Client: My target is a Paramecium cyclin: MQPINQLLLTIAKILEEILQETDPLSLQQASPFHTQRTPSISIENYIQRIAKYAHCNSVCFVFALIYLDKIQEMHQNVVLNSNCIHRFMIVSIMVAIKYYDDEYYKNEYYAKVGGLSLKEINQLEKEFLNMLNYELFIQKEVFEVYEERLKQYEVIEI

The starting nanobody is: EVQLLESGGGEVQPGGSLRLSCAASGFTLSRKDMSWYRQAPGKQREWVSTIYLGGDTEYAESVKGRFTISRDNAKNTLYLQMSSLRAEDTAVYYCATSKGFLSRGGNPKGMSYWGQGTLVTVKP

Predicted structure:
């Protein structure tokens, strides 16, 4: 596993590159995750804020990335763009923490960390789980591929 | 804006060779898993090969040993070297990638960006 700080920077770079690809696309359908305005906080600062206050195992950030890839595969109409990525990030990380970590906070805490109301994060959690068909288990082989590819991405970026 | 442009298709005799190219723009090709797919007339689009971030490769059983996927990072271009071509290789060939971080070969539903295709015809 990469050191946590480098892992967060790498994931932020990956998401920023995805947004460069997706932001120009015409959005056919908005999801509950999409907002009218792009949040002003950068992806990097947002993930670092989450890491600072969530007090979770670093593997949860890798699981969150895997969930985002699964959602895009399972729901071809879902476009991760600048208008939804922050809400997807906080919800995916929270779900990963609650499923894989031994200890976690109540949703109200994660709502504060993510800049959402409790009502909003509860609605988004329900939608997120429905999008994944409640299939949260990630096989060891899949996790190991993601770990290796994150290391490889880091080398290419440097 | 993401664009993928295939080229290099044409007619060949059985046993012949062709090299397909896929020029990419709007993203860095070496940072994504890149795939070739093909679609024969009247058939579903089928997976051919993937080159993964980091360079590992994977092939459909029907093309193993005959096709080689590669890329040139300086040219931002994906290649498919095809040899020992057979009539059943006749198809429109597409390069593809996903919007997400990783994609797995063999699942066209995970692909979000497609080229327009290049026709390969292997004469009977």

How does it sit?

Consultant: Every structure and effect described here is computed, not measured. Numbering runs sequentially along each chain, without an antibody scheme.

The site is mostly helical. In CDR3, Phe101 nestles among target Ile14, Leu65, Tyr146, Arg149, Leu150 and Tyr153, while its backbone and that of neighboring Leu102 hydrogen-bond to target Asp69. CDR2's Leu53 lies against the target helix bearing Tyr153. In CDR1, Arg31 forms salt bridges with target Glu17 and Glu157, Lys32 with target Glu21, and Asp33 with target Arg149.

Client: With that as the baseline, what do Gly54Ala and Lys99Phe do?

Consultant: The variant ranks far worse. Gly54 grazes target Gln152 and Lys99 rests against target Thr22 in the baseline, but the variant cannot be placed reliably, and neither substitution can be singled out.

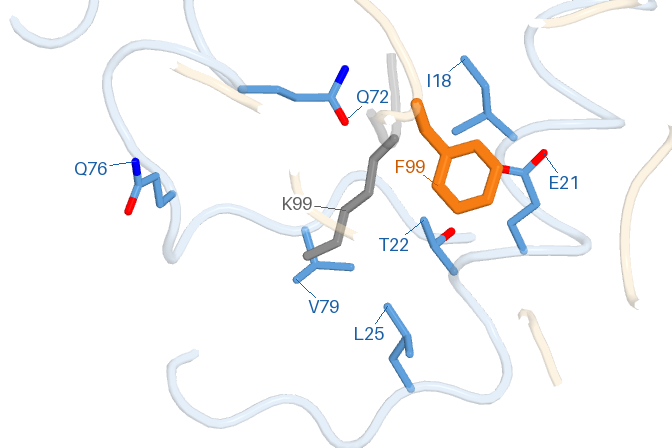
Lys99Phe laid onto the baseline pose, with the old side chain gray, the new one orange and target residues, including Glu21 and Thr22, blue. Throughout, dashed lines are the polar contacts of just the one model drawn; only those that persist from model to model count as bonds in the text.

Client: What about Arg104Pro in CDR3?

Consultant: Computed binding goes down sharply, leaving no dependable pose. Arg104 has no lasting target contact, so proline may be distorting the loop's backbone.

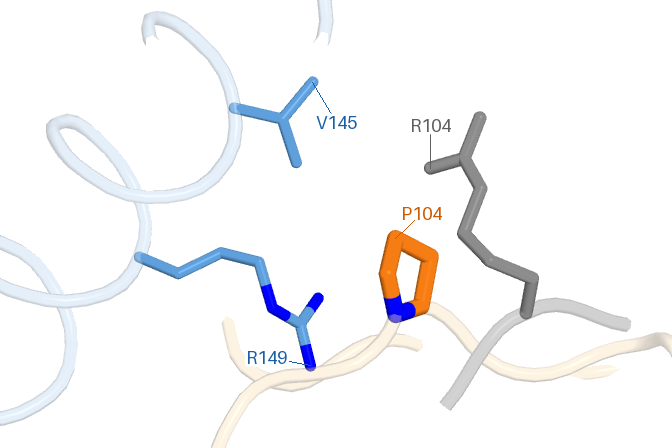
Arg104Pro with target Val145 and Arg149.

Client: And Leu53Tyr, Gly100Ile and Arg104Ser together?

Consultant: That is predicted to bind worse. Tyr53 keeps leucine's contacts except target Ile156. Ile100 presses against target Asp69 and Gln72, which glycine only brushes, and position 104 stays unengaged. The lost hydrophobic contact might contribute.

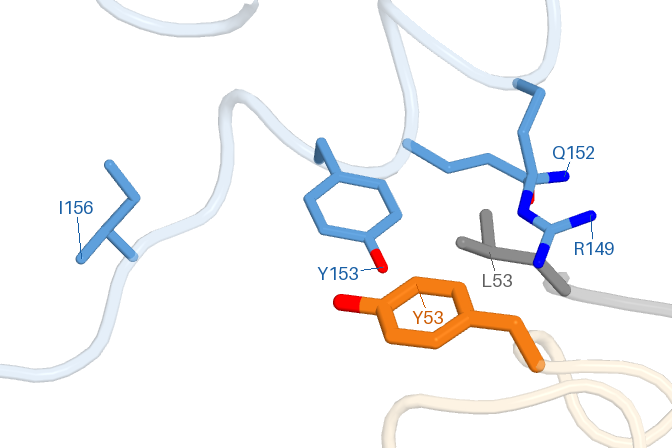
Leu53Tyr with target Arg149, Gln152, Tyr153 and Ile156.

Client: How do Asp33Gln and Phe101Tyr fare?

Consultant: They rank far worse, with no trustworthy pose. Glutamine removes the charge paired with target Arg149, and tyrosine brings a hydroxyl to a largely hydrophobic pocket. Either could be responsible.

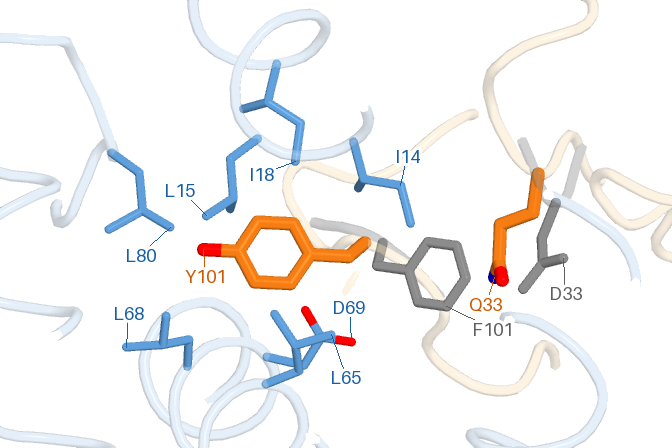
Phe101Tyr and Asp33Gln with target Ile14, Ile18, Leu65 and Asp69.

Client: Lys99His with Lys109Tyr?

Consultant: The modelled interface deteriorates greatly. In the baseline, Lys99 touches target Thr22 and the Lys109 backbone hydrogen-bonds to target Gln76. The variant's placement is too uncertain for contacts to explain the drop.

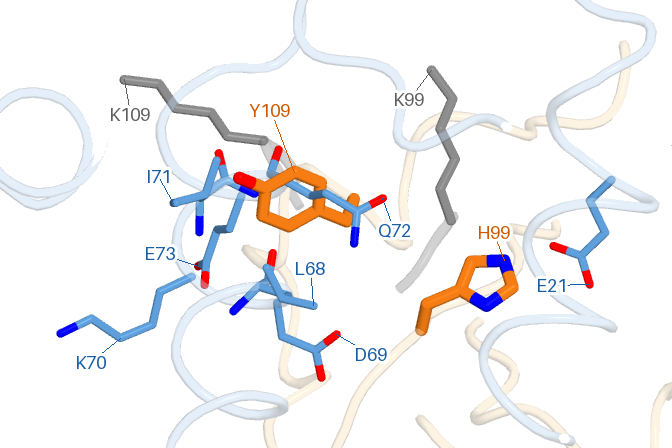
Lys99His and Lys109Tyr laid onto the baseline pose, with target Glu21, Asp69, Gln72 and Glu73.

Client: What happens with Ser30Asn, Asp33Tyr and Arg104Val?

Consultant: Predicted binding is far worse, and no clear pose emerges. Ser30 only skims target Ile156 and Arg104 has no steady partner, so losing Asp33's salt bridge is a plausible, unproven cause.

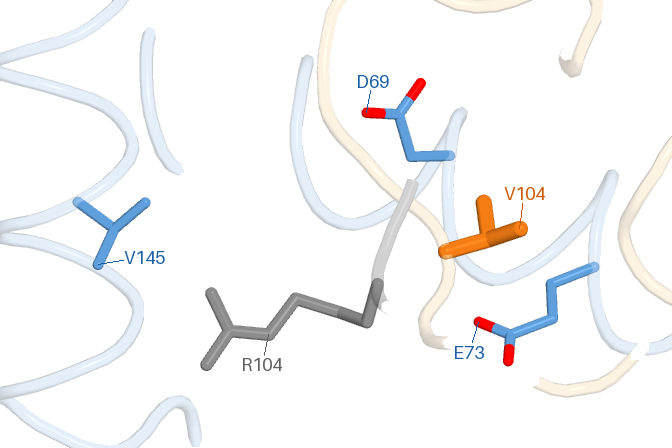
Arg104Val laid onto the baseline pose, with target Asp69, Glu73 and Val145.

Client: Gly100Leu plus Asn107Ser?

Consultant: It ranks about the same, so the baseline stays. Leu100 gains packing against target Asp69 and Gln72, while Ser107 gives up asparagine's hydrogen bond to target Glu73. The effects may cancel.

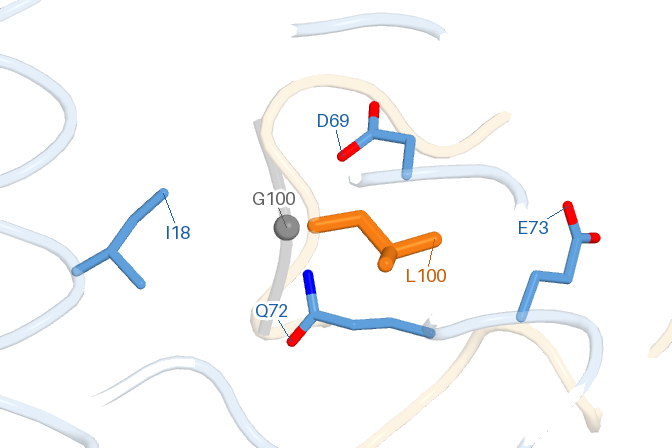
Gly100Leu with target Ile18, Asp69, Gln72 and Glu73.

Client: What does Leu53Asn do alone?

Consultant: Computed binding goes down. Asparagine hydrogen-bonds to target Arg149 but loses leucine's packing along that helix, out to target Ile156. Nonpolar coverage seems more valuable here than the polar bond.

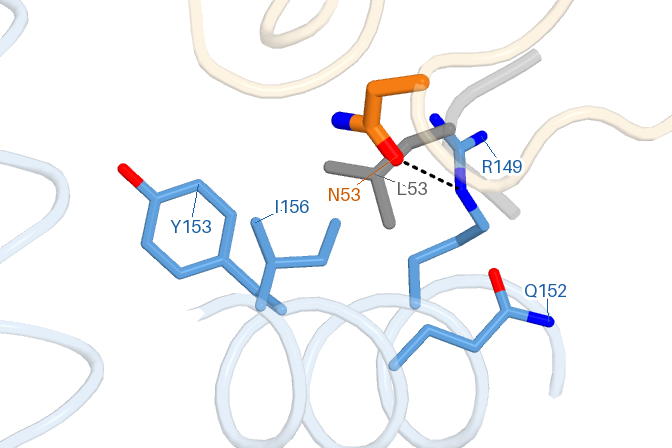
Leu53Asn with target Arg149, Gln152, Tyr153 and Ile156.

Client: And Lys99Ile?

Consultant: This variant ranks far worse. Isoleucine still meets target Thr22, but binder Asn107 loses target Glu73, and binder Tyr113 loses target Glu21. A flexible, positive side chain probably suits these acidic surroundings better than a branched hydrophobic one.

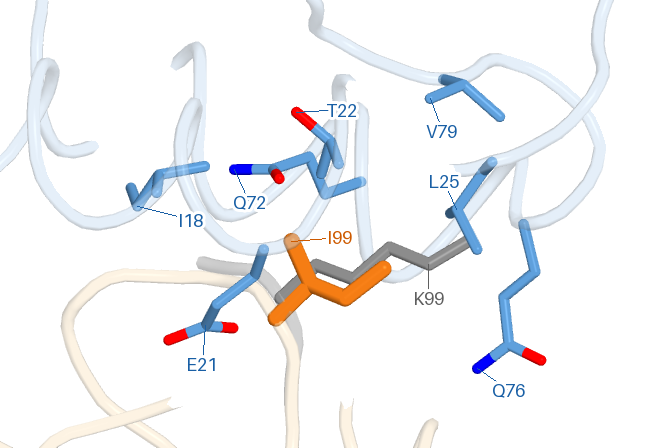
Lys99Ile with target Glu21, Thr22, Gln72 and Gln76.

Client: How about Gly100Thr?

Consultant: It is predicted to bind better and becomes the baseline. Threonine packs against target Asp69 and Gln72, and binder Lys99 now also reaches that glutamine. Isoleucine and leucine make similar contacts; a smaller, polar residue may fit this polar patch better, though their accompanying substitutions cloud the comparison.

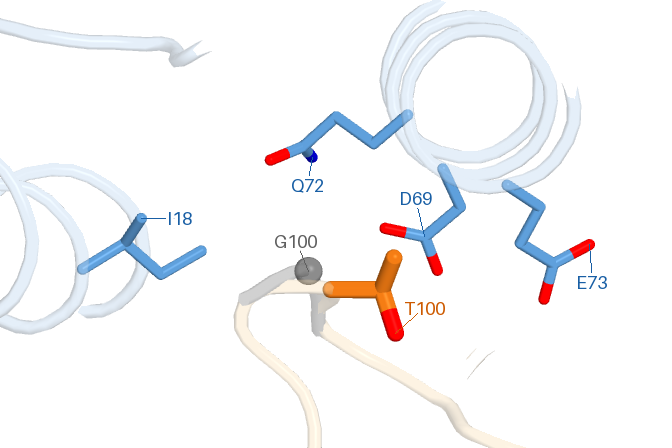
Gly100Thr with target Ile18, Asp69, Gln72 and Glu73.

Client: On that baseline, Lys99Arg with Leu102Val?

Consultant: The modelled interface improves, and both carry forward. Arg99 trades packing against target Thr22 and Gln72 for a hydrogen bond to the backbone of target Gln76, a residue that binder Gly110 and Ser112 now also engage. Val102 keeps leucine's contacts. That suggests arginine's reach helps, but the substitutions are not separated.

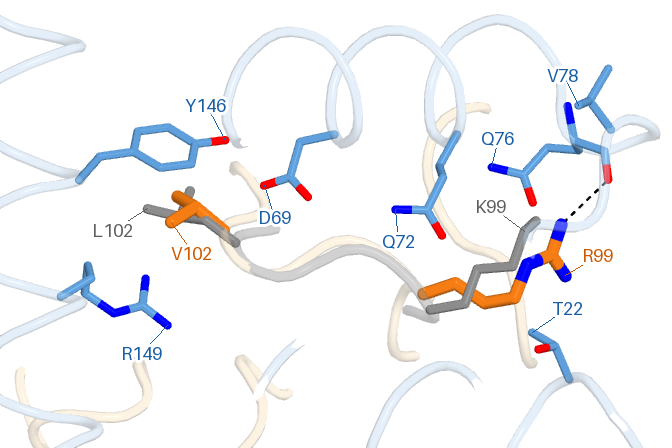
Lys99Arg and Leu102Val with target Asp69, Gln76, Tyr146 and Arg149.

Client: What is the effect of Asp33Pro?

Consultant: Computed binding falls steeply. The salt bridge to target Arg149 disappears, and proline finds no stable partner. Binder Asp56 pairs with that arginine instead, apparently without compensating. Proline may also strain CDR1.

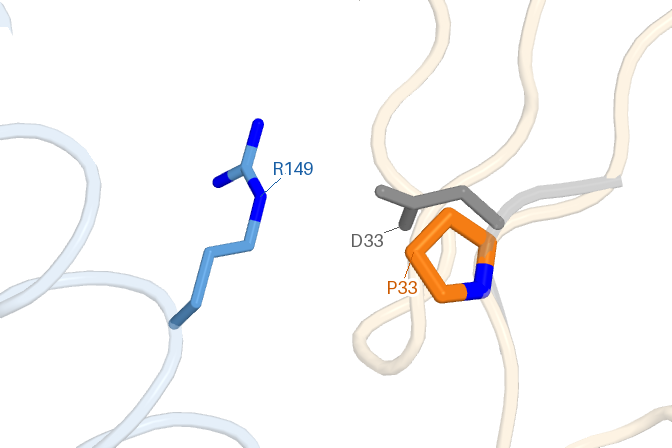
Asp33Pro with target Arg149.

Client: Arg31His together with Tyr52Gln?

Consultant: The ranking is essentially unchanged, so neither is kept. His31 exchanges arginine's salt bridges for a hydrogen bond to target Glu17 and packing against target Ile156. In CDR2, Gln52 hydrogen-bonds to target Arg149, which tyrosine only grazes in this baseline. Gains and losses may balance.

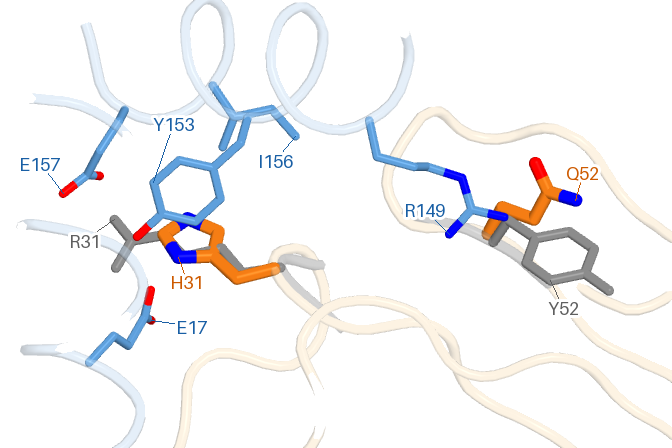
Arg31His and Tyr52Gln with target Glu17, Arg149, Tyr153 and Ile156.

Client: And Arg31His with Met111Tyr and Ser112His?

Consultant: This ranks better and becomes the baseline. His31 makes the same exchange as before. In CDR3, Tyr111 hydrogen-bonds through its backbone to target Gln76, which methionine hardly reaches. His112 packs against that glutamine, replacing serine's hydrogen bond, and bonds to the backbone of target Gln72. Binder Arg99 adds bonds to target Gln72 and Val78. This richer network may explain the gain, though no substitution earns sole credit.

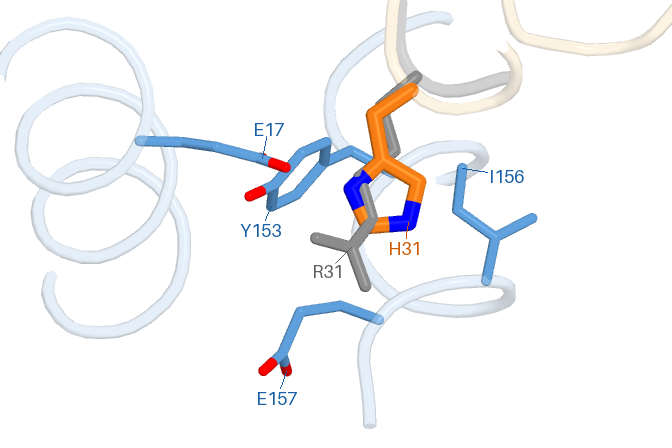
Arg31His with target Glu17, Tyr153, Ile156 and Glu157.

Client: What about Tyr113Leu in CDR3?

Consultant: It is predicted to bind worse. Tyrosine lightly touches target Glu21, Thr22 and Leu25, whereas leucine holds no steady contact. Binder His112 also switches its hydrogen bond from target Gln72 to Glu21, so the ring may help position its neighbors.

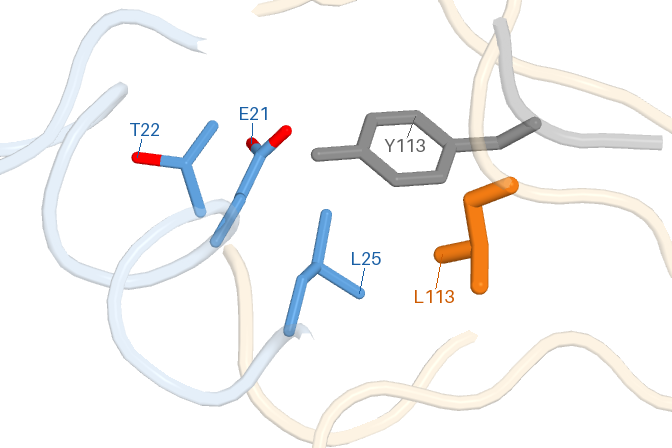
Tyr113Leu with target Glu21, Thr22 and Leu25.

Client: Pro108Leu with Tyr113Thr?

Consultant: The modelled interface deteriorates. Position 108 skims target Gln76 either way, while Thr113 loses tyrosine's light contacts and binder Arg99 loses its bonds to target Gln72 and Gln76. This fits a supporting role for Tyr113, although removing proline could matter too.

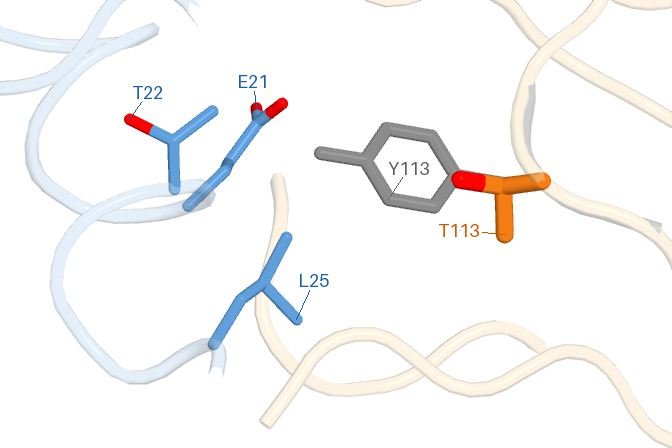
Tyr113Thr with target Glu21, Thr22 and Leu25.

Client: And Arg99Trp with Val102Pro?

Consultant: The variant ranks far worse, and its pose shifts. Tryptophan lies against target Thr22 and Val79 without arginine's hydrogen bonds. Proline, lacking a backbone NH, loses valine's bond to target Asp69, and the packing against target Tyr146 and Arg149 goes too. Both substitutions could contribute.

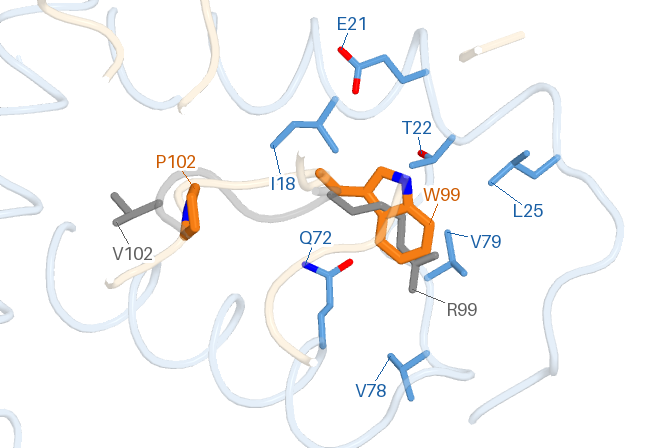
Arg99Trp and Val102Pro with target Thr22, Gln72, Val78 and Val79.

Client: Which design is best overall?

Consultant: The one carrying Arg31His, Lys99Arg, Gly100Thr, Leu102Val, Met111Tyr and Ser112His. It ranks far better than the start, and its interface is confidently modelled.

Its sequence is: EVQLLESGGGEVQPGGSLRLSCAASGFTLSHKDMSWYRQAPGKQREWVSTIYLGGDTEYAESVKGRFTISRDNAKNTLYLQMSSLRAEDTAVYYCATSRTFVSRGGNPKGYHYWGQGTLVTVKP

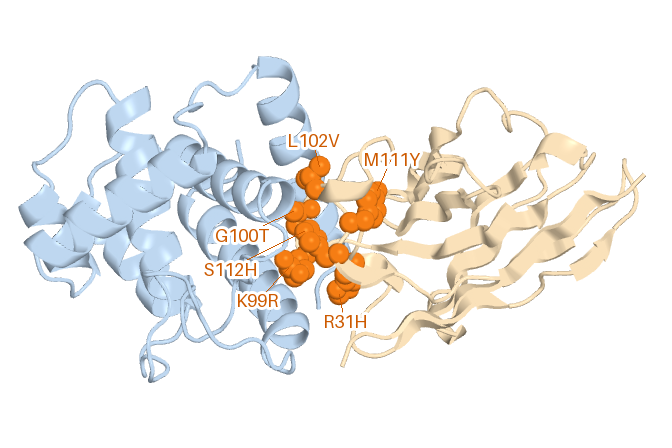
The final complex, with the target pale blue, the binder pale orange and side chains that differ from the start as orange spheres.

Client: So what does this target want from a binder?

Consultant: The predictions favor a hydrophobic center with polar partners around it. Phe101 fills the pocket, though it is never varied alone. Valine or leucine at 102 keeps the backbone bond to target Asp69, Leu53 covers the helix around target Tyr153, and negatively charged Asp33 pairs with target Arg149.

They also favor a long, positive residue at binder position 99, compact threonine at 100 and aromatic Tyr113. His31, Tyr111 and His112 help as a set, with the latter pair joining the hydrogen bonds around target Gln72 and Gln76.

They argue against hydrophobic or aromatic residues at 99, asparagine at 53, losing the charge at 33, and proline at 33, 104 or, less certainly, 102. Even a position with little direct contact can matter, probably by shaping its loop.